# Reading the ApaG surface with nanobody mutants

How does a binder grip a surface made mostly of β-strands? An exposed strand offers backbone groups that need precisely placed hydrogen-bond partners, while the side chains around it mix aromatic, aliphatic and charged chemistry. This is the problem posed by our target, the Co2+/Mg2+ efflux protein ApaG from Burkholderiales, and our binder is a 119-residue nanobody. All structures and outcomes here come from computation, not experiment.

Target sequence: MTSARLVCSVQTRFLPEQSDPAQSRYAYAYTVSIENRGTLAAQLIARHWQIEEGGEPTQEVHGLGVVGQQPLLGPGESHEYTSWVQIGHPQGRMKGRFLFVSVEAEPFEVEVPAFELAFANMLH

Starting nanobody: QVQLQESGGGLVQAGGSLRLSCAASGFIFSIATMGWYRQAPGKEREFVAAITYQGKTEYADSVKGRFTISRDNAKNTVYLQMNSLKPEDTAVYYCAAKLDGARGTTEYWGQGTQVTVSS

Predicted complex (target, then binder):
């Protein structure tokens, strides 16, 4: 059975140098890992993020590629990248999706599981 | 605060070499795309070279084969090795950092270092 099956995972890290809690600025790095566990190659085209913080309305971000790249992932191949985000509250949450196109020219979306943006000291 | 400090510029004869350095602070260097731009008198600033945090490089056509960009993440430093220099390479060279974030791209610039290539 030929199919592209992209699996995403995310790890986060608080960025003290890009943050200023006294001014309500909290910055996080997030590292996204994408693995093609299917048998069909696919290329990442675009990203869509939903950012939730402190009870504010969800903010949405759309863009082409990830960090200037649109990787083509063959079977068993992986791509990892790190980006960052600033929020105005000590905690927040992101989720999203990637638009892919398979080498058979079929577009599809892959969900990125929701991940927390949390400063560790604030969790205790 | 963010700082990009260039060094290694100077006067060199055509055919010679120089190595520029750019020390960075005030941001997470390991997630930035680092680059070099140059501006000759009376001209617009132009792209020279870039290197992503993963090590992928890009060069302007005018410097391919002569210039090499590299980075040392342990020292938060990016380098530009410039070989086979020509008078046309004379310019102020600027270090730049680009951070592609979820909400948009942030760019930081150094103050520049002069490179003068005499014939």

Numbering runs sequentially along each chain, without an antibody scheme. At the start, the nanobody's CDR1 loop meets target Leu15, Gln18, Thr82 and Trp84, and CDR2 hydrogen-bonds to the backbone of target Glu80 and Thr82. CDR3 follows the target strand from Ser83 to Gln86 and reaches neighbouring side chains. Each mutant is built from, and compared with, the best design so far, which we call the template.

## F27S

Following F27S in CDR1, how does the binder compare with the template?

Result: It is predicted to bind comparably, so the template stays. Binder Phe27 only grazes target Glu17 and Gln18, whereas serine hydrogen-bonds to both and rests against Glu17. Meanwhile, binder Gly26 loses its backbone hydrogen bond to target Gln18, and binder Ile28 leaves target Leu15. The gains and losses plausibly cancel.

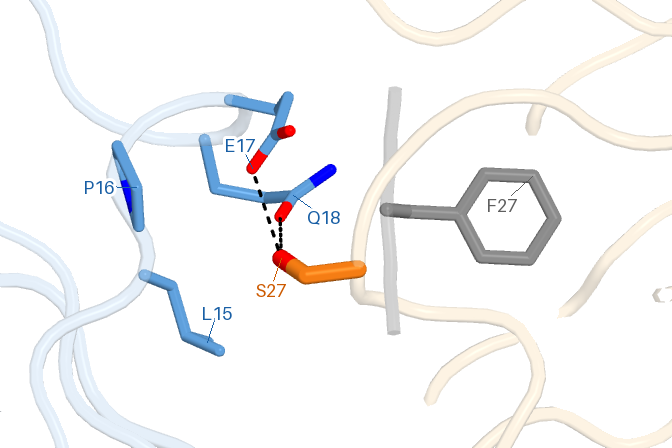
F27S near target Glu17 and Gln18, with the old binder laid onto the new pose, the old side chain gray, the new one orange and target residues blue. The close-ups each come from a single predicted structure, whose polar contacts are dashed; only those that persist from model to model count as bonds in the text.

## L99G

Does the CDR3 mutant L99G gain or lose affinity?

Result: It loses a great deal of predicted affinity and is set aside. Binder Leu99 lies against target Trp84, and glycine has no side chain to offer that ring. It may also loosen the loop, but the mutant cannot be placed reliably on the target, so its contacts are unknown.

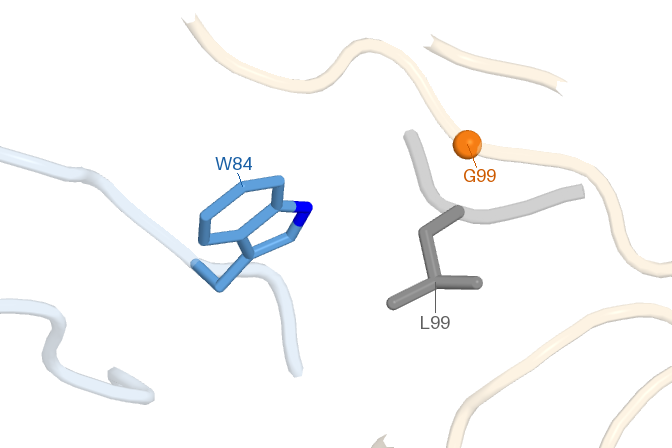
L99G beside target Trp84, with the mutant laid onto the template's pose.

## D100F

Should D100F, in CDR3, be considered a gain-of-binding mutant?

Result: Yes, it is predicted to gain binding, and it becomes the template. Binder Asp100 touches target Val67 and hydrogen-bonds through its backbone to target Ser83. Phenylalanine keeps both contacts and extends to target Gly68, although binder Gly26 loses its bond to target Gln18. An uncharged side chain probably suits this nonpolar loop better than a carboxylate, which is costly to strip of water.

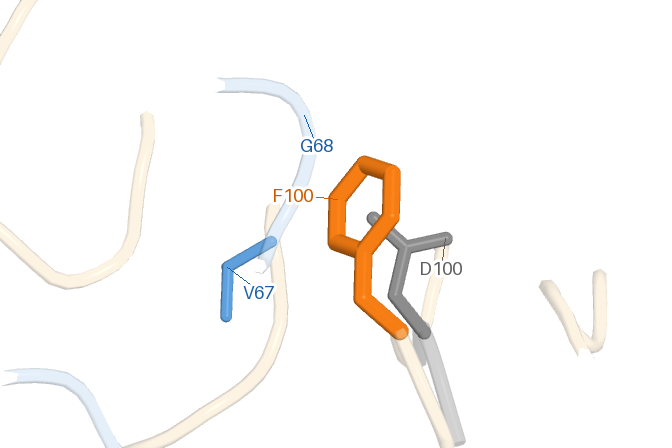
D100F beside target Val67 and Gly68.

## I31L

Is I31L, in CDR1, affinity-enhancing, affinity-reducing or affinity-neutral?

Result: Affinity-enhancing in the model, so it joins D100F in the template. Binder Ile31 contacts target Thr82 and Trp84, while leucine retains only Thr82, and binder Ile28 parts from target Leu15. These losses do not explain the improvement. Moving the side-chain branch one carbon outward may simply give an easier fit.

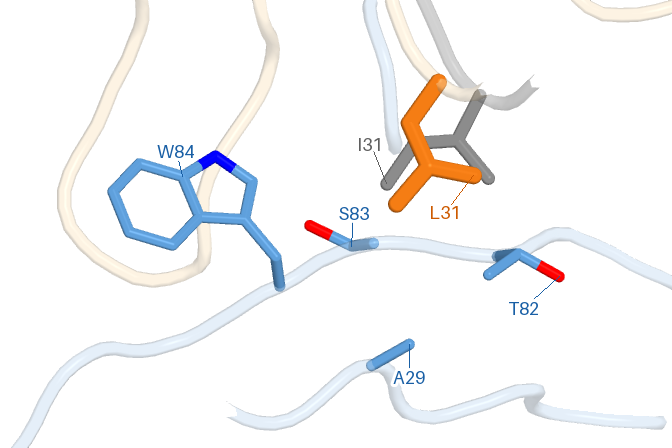
I31L among target Ala29, Thr82, Ser83 and Trp84.

## F100R

What is your call on F100R: keep, cut or indifferent?

Result: Cut; predicted binding worsens. Like phenylalanine, binder Arg100 covers target Val67 and Gly68 and makes the backbone bond to target Ser83. Binder Ile28 regains target Leu15, but binder Ala102 loses a backbone hydrogen bond that the template makes to target Arg47. With both aspartate and arginine trailing phenylalanine, charge of either sign seems unwelcome here.

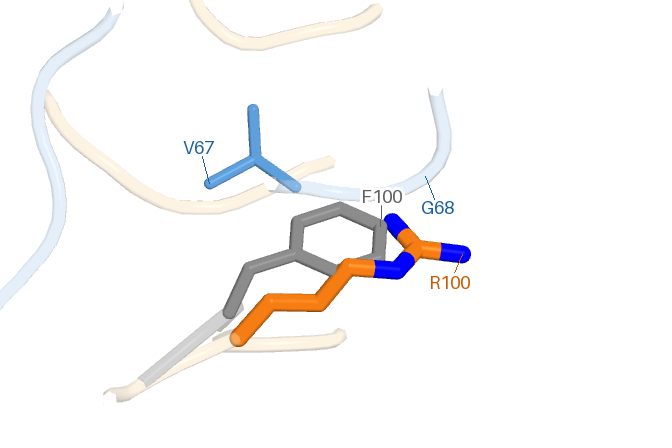
F100R next to target Val67 and Gly68.

## R103Y

With R103Y in CDR3, how does binding compare with the template's?

Result: Computed binding is comparable, and arginine stays. Binder Arg103 leans on target Ile51, forms a salt bridge with Glu53, and hydrogen-bonds to Gln59 and the backbone of Gln86. Tyrosine keeps the Gln86 bond and lies against target Ile51, Gln59, Val61 and Val85. Broader packing apparently makes up for the two lost polar interactions.

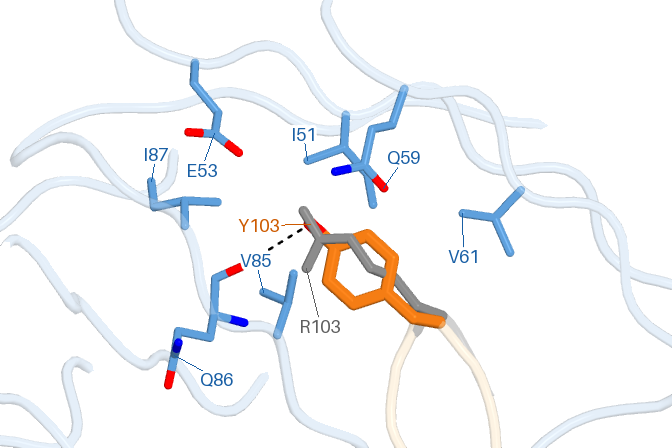
R103Y among target Ile51, Glu53, Gln59, Val61, Val85 and Gln86.

## L99Y

Does L99Y gain or lose affinity relative to the template?

Result: It loses predicted affinity, so leucine remains. Binder Tyr99 still meets target Trp84, binder Ile28 regains target Leu15, and binder Phe100 adds a backbone hydrogen bond to target Trp84. The contacts alone do not account for the decline, though the larger ring may fit awkwardly beside the indole.

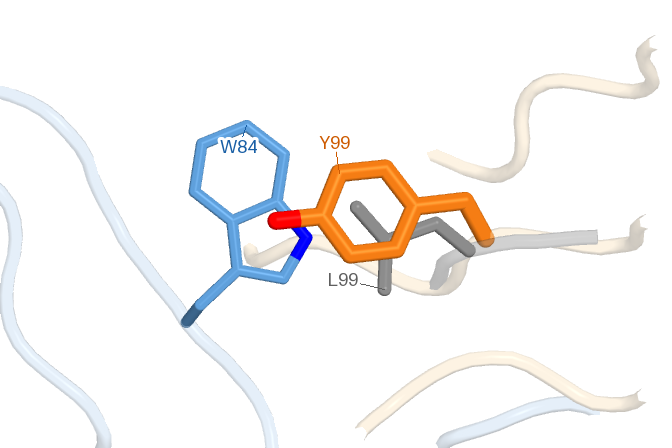
L99Y beside target Trp84.

## A102L

Does A102L, in CDR3, count as a gain-of-binding replacement?

Result: No, it is predicted to lose binding heavily and is dropped. Binder Ala102 sits against target Tyr30 and Val85, with its backbone bonded to target Arg47 and the backbone of Trp84. Leucine preserves those bonds and the Val85 contact but trades Tyr30 for target Trp49, Ile51 and Val61.

Next door, binder Arg103 picks up target Val61 while losing its Ile51 contact, Glu53 salt bridge and bond to the Gln86 backbone. The added bulk appears to displace this neighbour.

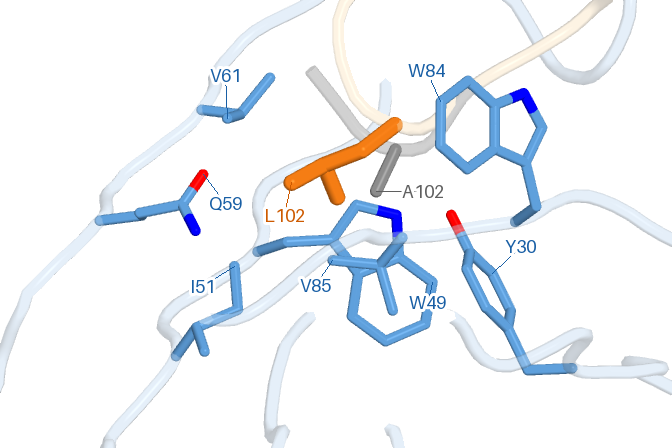
A102L among target Tyr30, Trp49, Ile51, Val61 and Val85.

## F100N

How would you categorise F100N: enhancing, reducing or neutral?

Result: Neutral for predicted affinity, so the template keeps phenylalanine. Binder Asn100 retains target Val67 and the backbone bond to target Ser83, but no longer reaches Gly68. Asparagine is close to aspartate in size, yet fares like phenylalanine. This suggests that the benefit of D100F comes more from removing charge than from adding a ring.

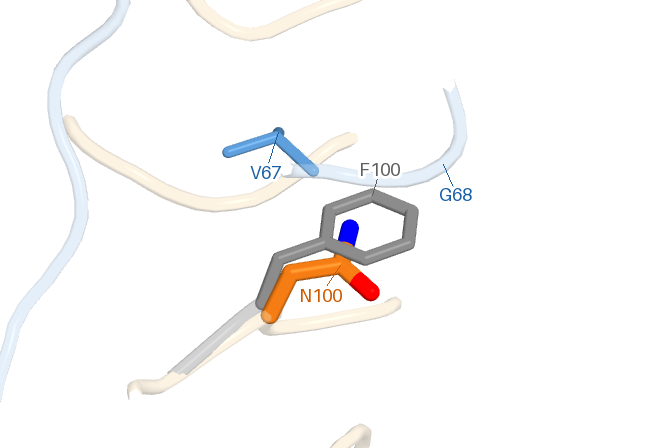
F100N alongside target Val67 and Gly68.

## F27Y

Keep, cut or indifferent: where does F27Y belong?

Result: Cut; modelled binding worsens. Binder Phe27 and its tyrosine replacement both just brush target Gln18, so the contacts offer no explanation. Because serine is tolerated here, polarity alone is unlikely to be the cause.

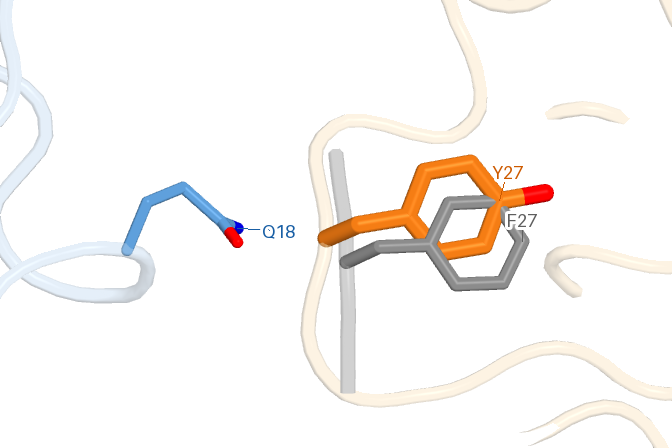
F27Y near target Gln18.

## L99D

Following L99D, how does the binder measure up to the template?

Result: It is predicted to bind better, and the template now carries I31L, L99D and D100F. Binder Asp99 rests against target Trp84 as leucine does and adds a hydrogen bond to it. Binder Leu31 also gains contact with that residue. Tryptophan has an NH donor as well as a nonpolar face, so a compact acceptor may satisfy it in a way that glycine, leucine and tyrosine do not.

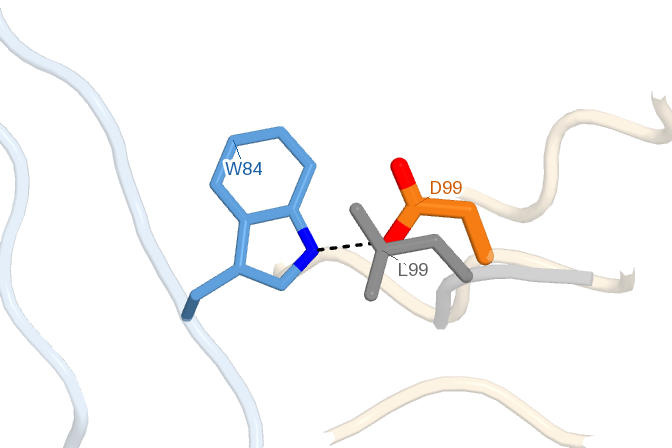
L99D beside target Trp84.

## Y53W

Is affinity gained or lost with Y53W in CDR2?

Result: Predicted affinity falls sharply, and tyrosine stays. Binder Tyr53 hydrogen-bonds to the backbone of target Thr82, whereas tryptophan merely lies against that residue. The likely lesson is that this stretch of strand needs a well-placed polar partner, which extra aromatic surface cannot replace.

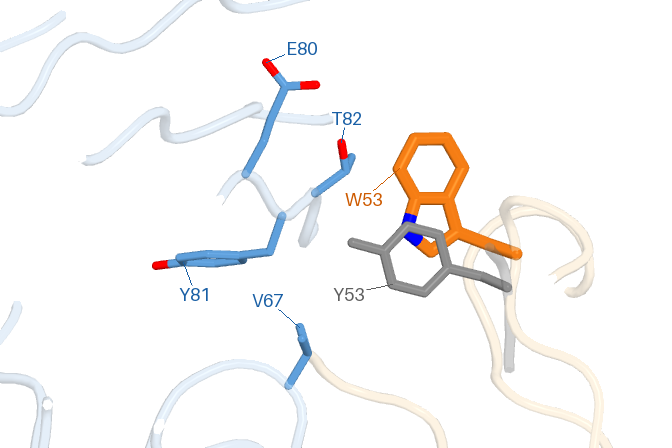
Y53W near target Val67, Glu80, Tyr81 and Thr82.

## R103W

Should we regard R103W as a gain-of-binding mutant?

Result: No, the predicted effect is neutral, and the template is unchanged. Binder Trp103 gives up the salt bridge to target Glu53 and the hydrogen bond to Gln59, but spreads across both residues and target Ile51, Val61 and Val85. Elsewhere, binder Tyr53 gains packing against target Thr82, and binder Ala102 loses its bond to target Arg47. Arginine, tyrosine and tryptophan all touch target Ile51 and bond to the Gln86 backbone, which may explain their similar showing.

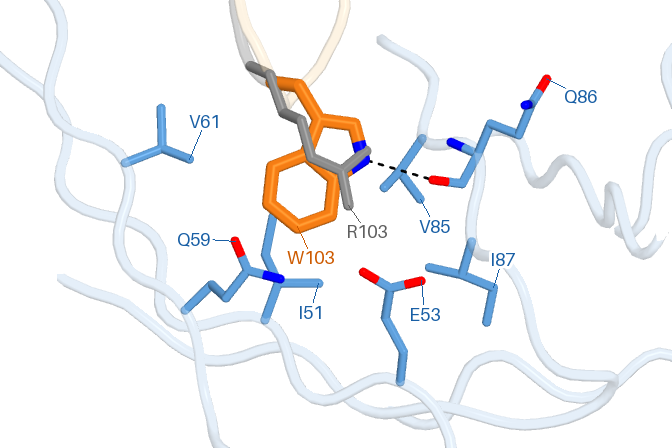
R103W among target Ile51, Glu53, Gln59, Val61, Val85 and Gln86.

## D99W

Does D99W enhance affinity, reduce it or leave it alone?

Result: It greatly reduces computed affinity, so aspartate is retained. Binder Trp99 still touches target Trp84 but lacks aspartate's hydrogen bond. Taken with L99Y, this suggests that aromatic bulk carries a penalty of its own at this position.

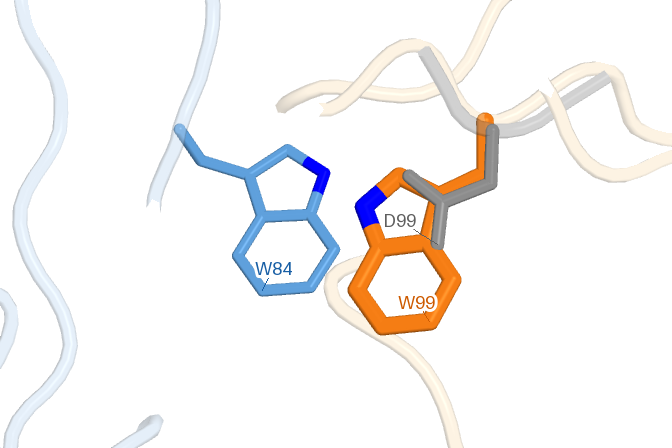
D99W beside target Trp84.

## G101T

What is the call on G101T in CDR3: keep, cut or indifferent?

Result: Cut; binding is expected to worsen. Binder Gly101 only skims target Arg47, Ser83 and Trp84. Threonine settles against Trp84, and binder Phe100 gains a backbone bond to the same residue. These added contacts do not explain the loss, but the loop may need a close approach or backbone angles that glycine allows most easily.

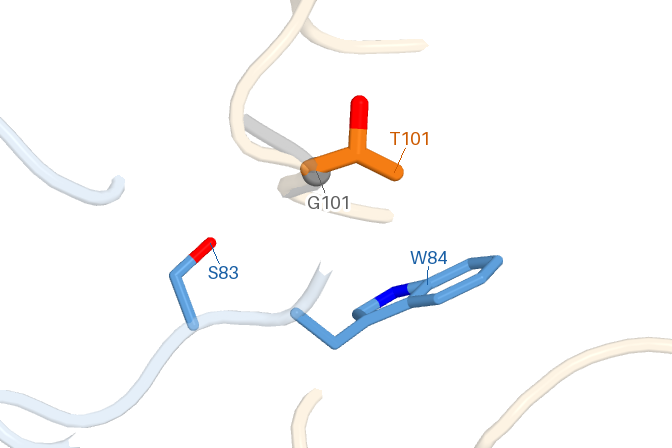
G101T beside target Ser83 and Trp84.

## I28F

After I28F in CDR1, how does the mutant compare with the template?

Result: It is predicted to bind worse, so isoleucine stays. In the template, binder Ile28 contacts target Gln18 and Trp84. Phenylalanine keeps both and adds target Ala27, while binder Tyr53 gains packing against target Thr82. The cost is not evident from the contacts, though a rigid ring may be harder to accommodate.

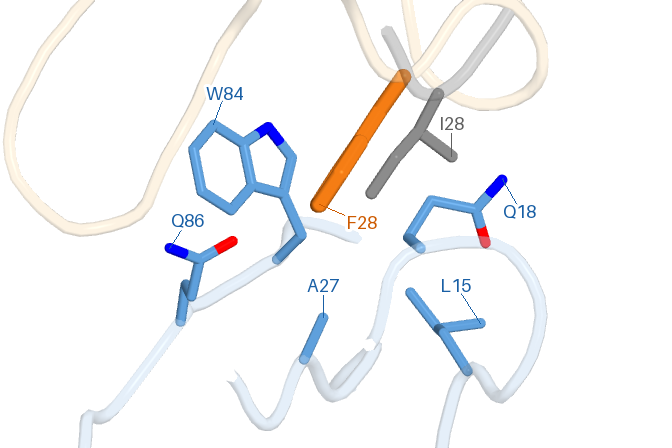
I28F among target Leu15, Gln18, Ala27, Trp84 and Gln86.

## G101V

Does G101V gain or lose affinity for the target?

Result: It suffers a large predicted loss and is not carried forward. Binder Val101 presses on target Trp84, which glycine hardly meets. Two residues along, binder Arg103 loses its contact with target Ile51, its Glu53 salt bridge and its bond to the Gln86 backbone. Valine and threonine both branch close to the backbone and may strain the loop, with valine's effect reaching further.

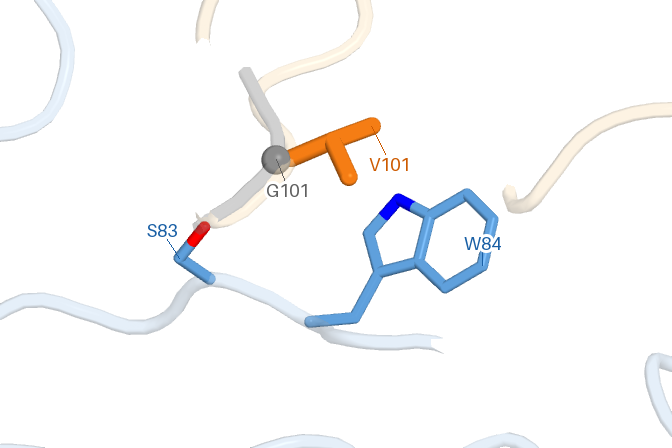
G101V beside target Ser83 and Trp84.

## What ApaG asks of a binder

The best design overall carries I31L, L99D and D100F. It is predicted to bind far better than the start, and its interface is modelled with confidence.

Final nanobody: QVQLQESGGGLVQAGGSLRLSCAASGFIFSLATMGWYRQAPGKEREFVAAITYQGKTEYADSVKGRFTISRDNAKNTVYLQMNSLKPEDTAVYYCAAKDFGARGTTEYWGQGTQVTVSS

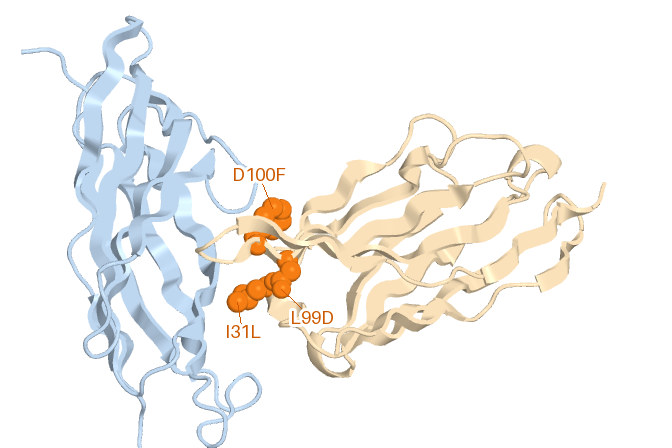
The final complex, with the target pale blue, the binder pale orange and the side chains from I31L, L99D and D100F as orange spheres.

The predictions favor a binder that follows the target strand from Glu80 to Gln86 with hydrogen bonds. Binder Gln54, Tyr53, Ala102 and Arg103 bond to the backbone of target Glu80, Thr82, Trp84 and Gln86 respectively, and the backbone of binder Phe100 bonds to target Ser83. Around the side chain of target Trp84, the preferred binder residues are aliphatic Ile28 and Leu31, together with the compact acceptor Asp99.

Further along CDR3, the models prefer an uncharged residue at 100, glycine at 101 and a small alanine at 102. Binder position 103 accepts arginine, tyrosine or tryptophan, all large side chains that can both pack and donate a hydrogen bond.

The predictions argue against charge at binder position 100, β-branching at 101, leucine at 102, glycine or large aromatics at 99, tryptophan at 53, phenylalanine at 28 and tyrosine at 27. On this surface, they favor well-placed hydrogen bonds and an uncrowded CDR3 over extra contact bought with bulk.